# Nanobody replacements against thioredoxin-like protein YdfQ

The target is thioredoxin-like protein YdfQ from Fusobacteriaceae.

Target sequence: MELKEVKKGKFSFVYISRDDCSVCHVLLPKLKKLSERYPKADFIGIDLEVVPQAAGEFSVFSIPALIVYSEGKELYRGARFFNMGELEGKLDRYYSAIFD

Starting nanobody, numbered sequentially: DVQLVESGGGLVQAGGSLGLSCAASGTIGEVYKMGWYRQAPGKQREMVATSSIRGRIHYADSAKGRFTISRDNAKNTVYLQMNSLKPEDTAVYYCNYDELSSGLVIRFYWGQGTQVTVSS

In silico complex, binder last:
Amino acid sequence: MELKEVKKGKFSFVYISRDDCSVCHVLLPKLKKLSERYPKADFIGIDLEVVPQAAGEFSVFSIPALIVYSEGKELYRGARFFNMGELEGKLDRYYSAIFD
Amino acid sequence: DVQLVESGGGLVQAGGSLGLSCAASGTIGEVYKMGWYRQAPGKQREMVATSSIRGRIHYADSAKGRFTISRDNAKNTVYLQMNSLKPEDTAVYYCNYDELSSGLVIRFYWGQGTQVTVSS
Repeated sequence: MELKEVKKGKFSFVYISRDDCSVCHVLLPKLKKLSERYPKADFIGIDLEVVPQAAGEFSVFSIPALIVYSEGKELYRGARFFNMGELEGKLDRYYSAIFD
Repeated sequence: DVQLVESGGGLVQAGGSLGLSCAASGTIGEVYKMGWYRQAPGKQREMVATSSIRGRIHYADSAKGRFTISRDNAKNTVYLQMNSLKPEDTAVYYCNYDELSSGLVIRFYWGQGTQVTVSS
């Protein structure tokens, strides 16, 4: 899958990290758990050590980063620290608007 | 698809040891990360130990010095040796496998979990 194709899905979470990032390891299970609330969404992880060009493709300057796309449109972007309750509220609204 | 089966949980006294194992079966793809997470009642699931790309190992602060993760790639099995157990280690322990596909992590698998209970 090309990096551009990651943005095209109906509803996608793009999680950008590095393996040597300790904050990334703490956040990942929380995001994986959160994603279970959105079964029609795709969750896509990208490690910048494996795919360094993703930093440019997604305009990511800080990690961990979470970007939410629907059909090429960026709906959400966050980096480093996340308010999980606020994020969940936004995702609920987006998901309902897209699939209901 | 991949099926993960955890084993080795049980009841143990504080200060004791347990060894967990997780065997992966089915169509095993390229491994980005395998590891162990745990969830205590009323708490969020947290990382305990992972073995990721190029053999890097990460431990939660609560596990460092007491827990050791290892893998047997021939058997597609990951292990967690837990020593000096404390009541705070009581949780359901889940095995996790994150699969690479064309450089992306697009599939992740969880086992059903194995209960570890540490009594004082």

Every structure and effect here comes from a computed prediction of the interface, not from measurement.

## D98F and I106V

In the binder's CDR3, Asp98 forms a salt bridge with target Lys32, and Ile106 rests on target Ile44. Rate the pair for predicted binding: helps, hurts, or neutral?

Result: Hurts. Phe98 meets target Leu28 and Val106 meets target Gly45, but target Lys32 loses both the salt bridge and a hydrogen bond from binder Asn96, which may explain the decline. The starting design remains the template.

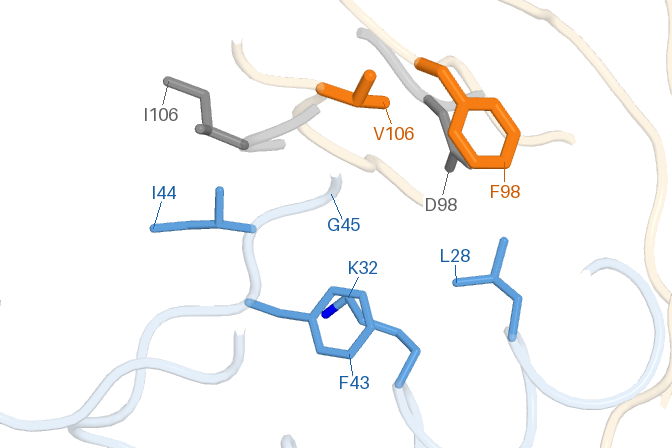
D98F and I106V near target Leu28, Lys32, Ile44 and Gly45, with old side chains gray, new ones orange and target residues blue. Only one of the repeated predictions is pictured each time, with dashes for its possible hydrogen bonds; a bond that most other predictions lack is treated as absent in the text.

## I53T and V105T

Binder Ile53 grazes target Asp19 and Val50, while binder Val105 shares a backbone hydrogen bond with target Gly45. Is this variant's predicted binding stronger or weaker?

Result: Much weaker. No reliable pose emerges. Threonine can still bond through its backbone, so added polarity at either site is a possible cause.

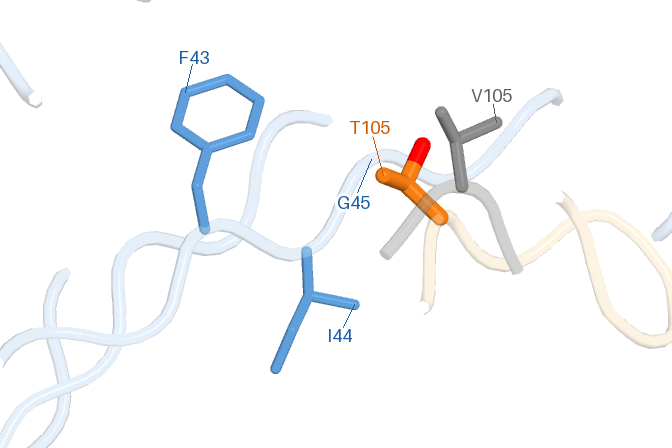
V105T beside target Phe43, Ile44 and Gly45.

## Y32A

Tyr32 in CDR1 lies against target Asp47 and hydrogen-bonds to it. Is modelled binding better after Y32A, or not?

Result: Not. It is far worse, and the binder cannot be placed with confidence. Alanine lacks both ring and hydroxyl, suggesting that tyrosine anchors this loop.

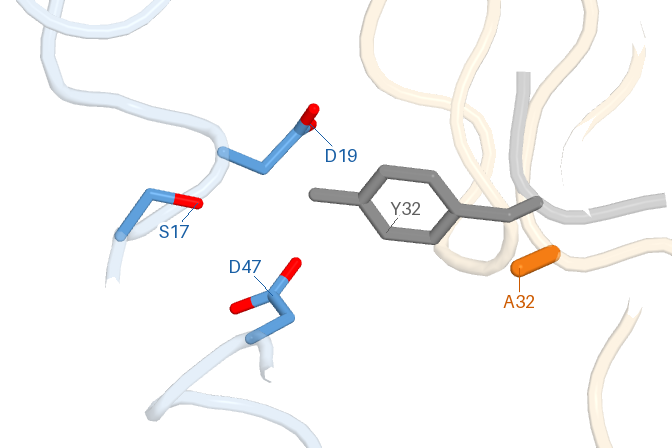
Y32A with target Ser17, Asp19 and Asp47.

## S52D

Ser52 in CDR2 hydrogen-bonds to target Asp19. Does S52D help predicted binding, hurt it, or neither?

Result: It hurts. Asp52 sits close to target Asp19, and the like charges probably repel. Binder Arg54 also loses its salt bridge to target Glu49, although binder Arg56 gains one to target Asp47.

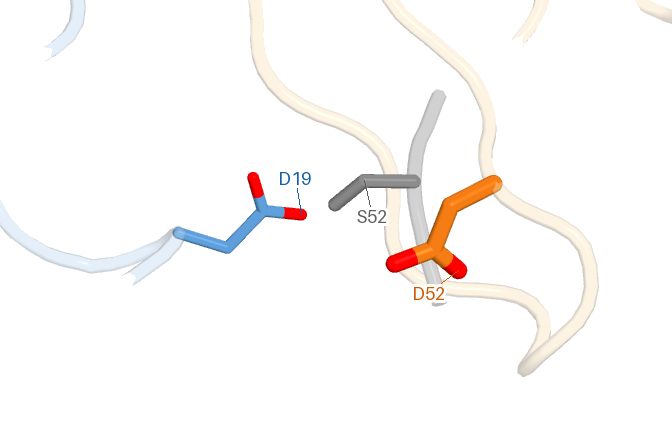
S52D next to target Asp19.

## R56Y and V105I

Arg56 in CDR2 forms salt bridges with target Asp19 and Glu49, and binder Val105 pairs with the backbone of target Gly45. Pick the word for expected binding: stronger or weaker?

Result: Neither; about equal. Tyr56 leans on target Asp19, and Ile105 keeps the backbone bond. Those salt bridges seem dispensable, unless the replacements offset each other. The template stays.

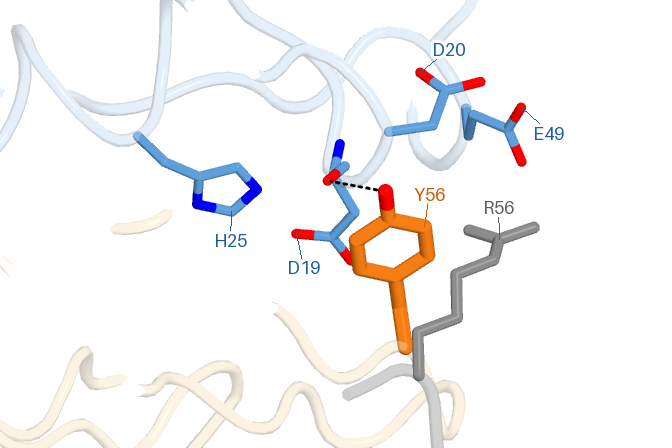
R56Y among target Asp19, Asp20, His25 and Glu49.

## Y32P and D98N

Binder Tyr32 bonds to target Asp47, and binder Asp98 pairs with target Lys32. Is predicted binding better with both replaced?

Result: No, it is far worse. No dependable pose is found. Losing the tyrosine could suffice, as Y32A suggests, but the share due to Asn98 is unknown.

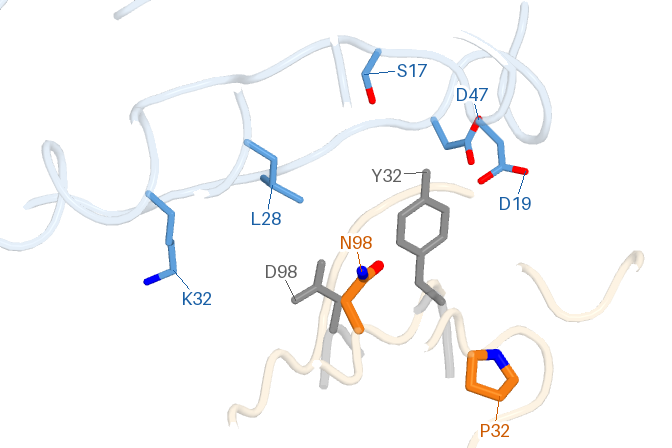
Y32P and D98N with target Asp19, Leu28, Lys32 and Asp47.

## L104D

Leu104 in CDR3 nestles against target Met1, Ile44 and Ile46. Rate L104D for modelled binding: helps, hurts, or neutral?

Result: Hurts badly. The binder's placement becomes uncertain. A carboxylate would have to shed water to occupy this hydrophobic patch, which is probably too costly.

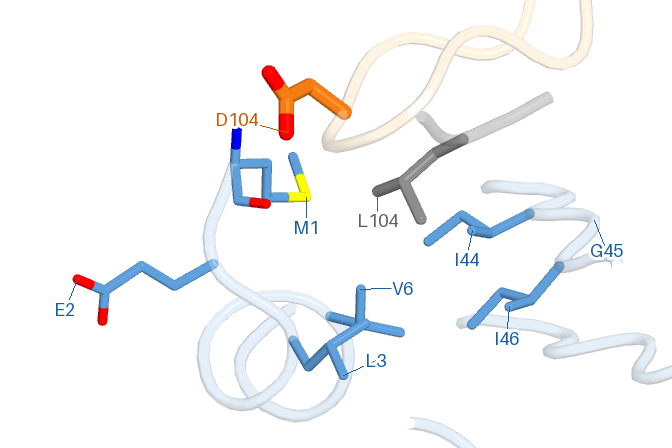
L104D, laid onto the earlier design's pose, near target Met1, Ile44 and Ile46.

## D98K and L104N

Binder Asp98 complements the charge of target Lys32, and binder Leu104 covers target Met1, Ile44 and Ile46. Is this variant expected to bind more strongly or more weakly?

Result: Far more weakly. With no trustworthy pose, chemistry offers two suspects: Lys98 may repel target Lys32, and Asn104 may be too polar for its patch.

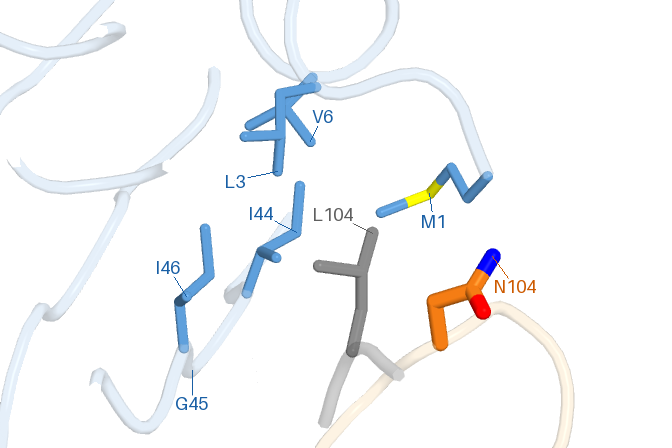
L104N near target Met1, Val6, Ile44 and Ile46.

## K33R and F108Y

Lys33 in CDR1 only brushes target His25 and Leu28. Phe108 in CDR3 lies on target Lys32 and Phe43. Is computed binding better after these replacements, or not?

Result: Better, yes. Arg33 forms a salt bridge with target Asp19. Tyr108 keeps the ring contacts and adds a hydrogen bond to the backbone of target Gly45. Either could account for the gain, and both enter the template.

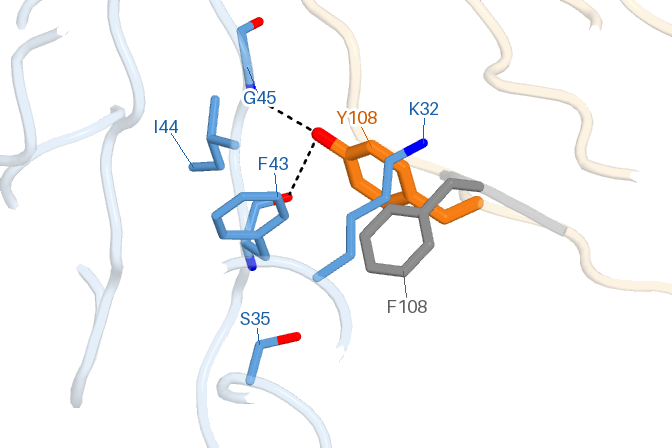
F108Y with target Lys32, Phe43 and Gly45.

## N96I and I106M

In CDR3, Asn96 hydrogen-bonds to target Lys32 and Ile106 touches target Ile44. Does this pair help predicted binding, hurt it, or neither?

Result: It helps. Ile96 has no lasting target contact, Met106 stays on target Ile44, and binder Leu104 reaches target Val6. These contacts do not clearly explain the gain. This variant becomes the template.

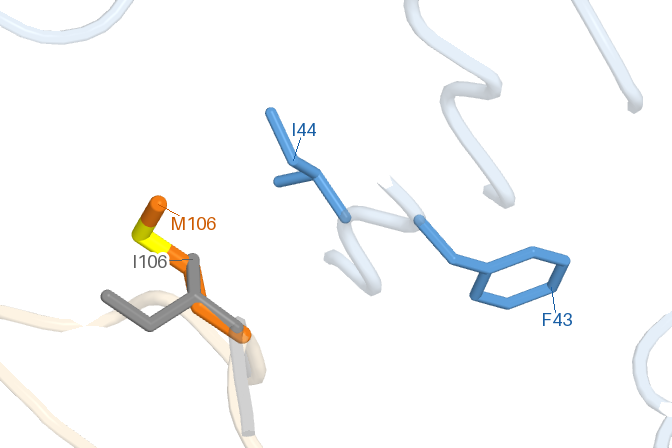
I106M beside target Phe43 and Ile44.

## R56I and M106Y

Binder Arg56 now pairs with target Glu49, while binder Met106 rests on target Ile44. Pick the word for modelled binding: stronger or weaker?

Result: Much weaker. Ile56 hardly reaches the target. Tyr106 makes a backbone bond to target Gly45 and presses on target Asp47, which loses its contacts with binder Tyr32. The new ring may displace that anchor, though neither replacement is tested alone.

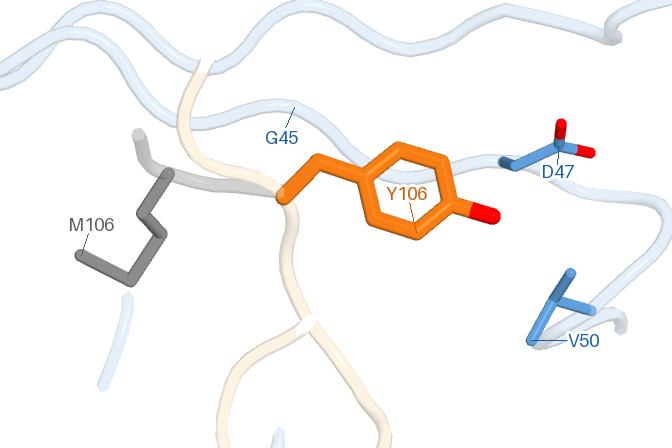
M106Y, with the old binder laid onto the new pose, near target Gly45, Asp47 and Val50.

## D98T

In this template, binder Asp98 merely skims target Leu28. Is predicted binding better after D98T, or not?

Result: Not better; about unchanged. Thr98 makes no steady contact, and the pose shifts. Target Asp47 trades its hydrogen bond with binder Tyr32 for a salt bridge with binder Arg33, perhaps an even exchange. The template keeps Asp98.

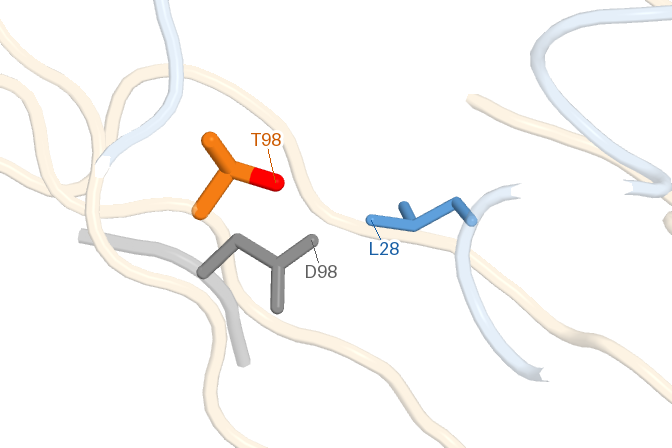
D98T near target Leu28.

## R33M and G103Y

Binder Arg33 forms a salt bridge with target Asp19, and Gly103 in CDR3 lightly touches target Val50 and Val51. Rate the pair for expected binding: helps, hurts, or neutral?

Result: Hurts greatly. No convincing pose remains. Methionine cannot supply the charge, and tyrosine may crowd the loop where glycine fits; either could be responsible.

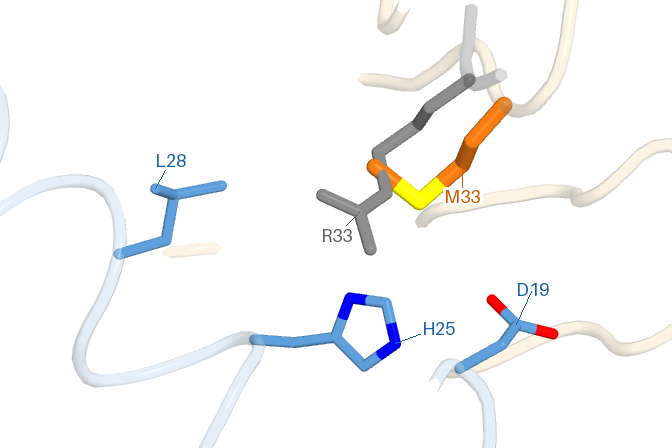
R33M with target Asp19, His25 and Leu28.

## H58Y and V105P

His58 in CDR2 hydrogen-bonds to target Asp19 and touches target His25. Binder Val105 holds the backbone bond to target Gly45. Is this variant's predicted binding stronger or weaker?

Result: Far weaker. Tyr58 bonds to the backbone of target Asp19 and Asp20. Pro105 touches target Ile44 but loses the backbone bond, and binder Leu104 leaves target Val6, Ile44 and Ile46. Proline, rigid and without an amide hydrogen, is the likelier cause, though this is not isolated.

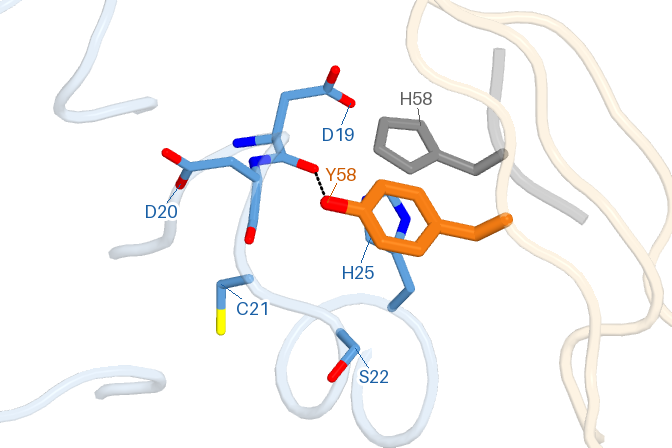
H58Y near target Asp19, Asp20 and His25.

## M106I

Binder Met106 contacts target Ile44, and this replacement restores the starting residue. Is modelled binding better after M106I, or not?

Result: Better, yes. Ile106 lies on target Gly45 and Ile46 and takes over the backbone bond to Gly45. Binder Leu104 now covers target Met1, Glu2 and Val51, while framework Gln44 and Arg45 reach target Lys30 and Pro29, respectively. Beta-branched isoleucine may suit this shifted strand pairing. The variant becomes the template. It differs from the K33R/F108Y template only by N96I, which suggests that Ile96 helps indirectly.

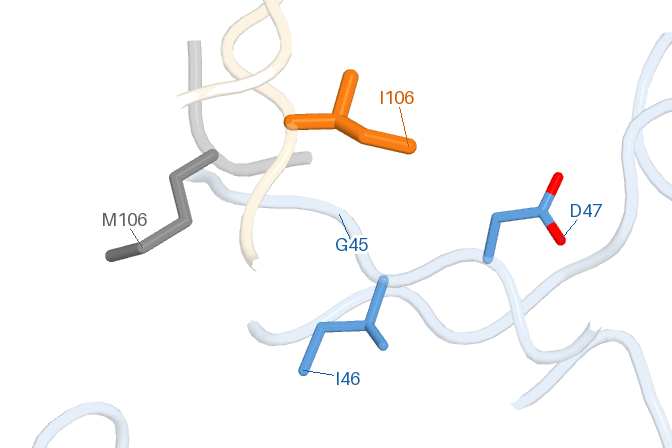
M106I, with the old binder laid onto the new pose, beside target Gly45, Ile46 and Asp47.

## Y108D

Binder Tyr108 now sits against target Leu28, Phe43 and Gly45. Does Y108D help computed binding, hurt it, or neither?

Result: It hurts severely. Asp108 gains a salt bridge with target Lys32, but the ring's packing disappears, as do the newly gained framework contacts. An ion pair apparently cannot replace aromatic bulk here.

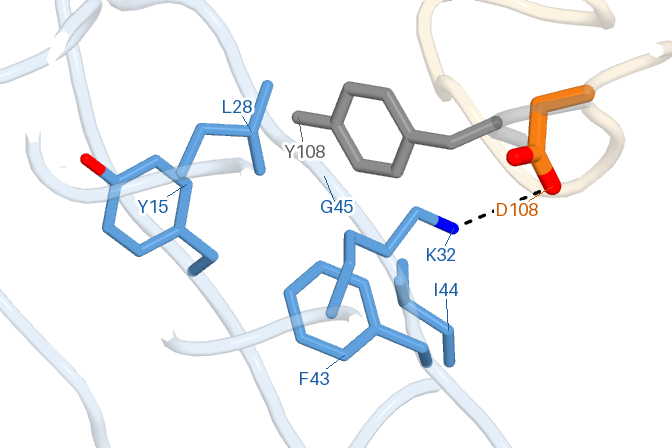
Y108D among target Leu28, Lys32, Phe43 and Gly45.

## L104I and I106R

Binder Leu104 touches target Met1, Glu2 and Val51, and binder Ile106 lies along target Gly45 and Ile46. Pick the word for predicted binding: stronger or weaker?

Result: Much weaker. Arg106 keeps the backbone bond and adds salt bridges to target Asp19 and Asp47, but no longer rests on target Ile46. Ile104 makes only glancing contacts. Lost hydrophobic packing may outweigh the new charge pairs.

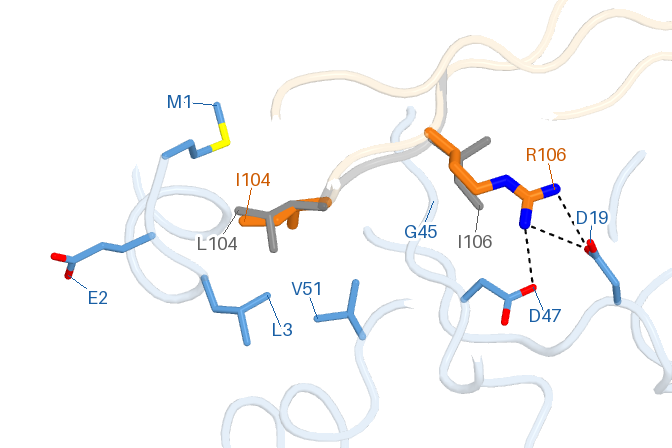
L104I and I106R with target Met1, Asp19, Gly45, Asp47 and Val51.

## Y32H and I106L

Binder Tyr32 hydrogen-bonds to target Asp47, and binder Ile106 to the backbone of target Gly45. Is binding expected to be better after these replacements?

Result: No, far worse. The pose is too uncertain to read. Histidine may lack tyrosine's reach, or leucine may fit the strand poorly; the two effects cannot be separated.

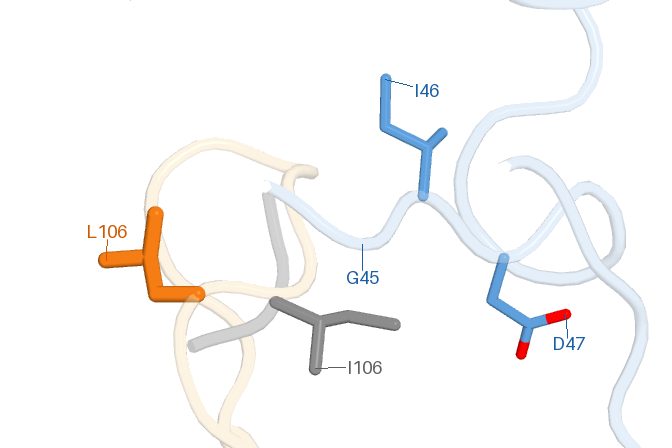
I106L beside target Gly45, Ile46 and Asp47.

## What YdfQ wants from a binder

The best design carries K33R, N96I and F108Y. It has a confidently modelled interface and is predicted to bind far better than the start.

Final sequence: DVQLVESGGGLVQAGGSLGLSCAASGTIGEVYRMGWYRQAPGKQREMVATSSIRGRIHYADSAKGRFTISRDNAKNTVYLQMNSLKPEDTAVYYCIYDELSSGLVIRYYWGQGTQVTVSS

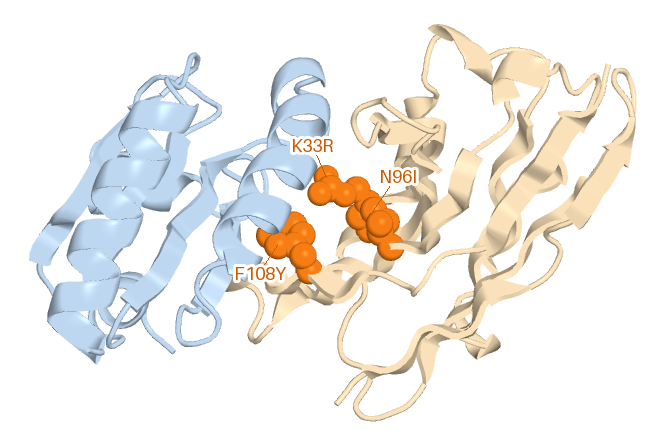
The final complex, with the target pale blue, the binder pale orange and side chains that differ from the start as orange spheres.

The predictions favor a CDR3 that pairs its backbone with target Gly45 and surrounds that bond with hydrophobic packing: leucine at binder position 104, isoleucine at 106 and an aromatic ring at 108. Isoleucine at 96 is also favored, despite making no steady contact.

Facing the target's acidic Asp19, Asp47 and Glu49, they favor hydrogen-bond donors and positive charge. Binder Tyr32 and Ser52 have the clearest support, while Arg33 is only ever changed alongside another residue. Binder positions 56 and 98 tolerate some replacements.

The predictions argue against aspartate at binder positions 52, 104 and 108, against removing Tyr32, and probably against proline at 105. They also discourage trading hydrophobic packing for extra salt bridges.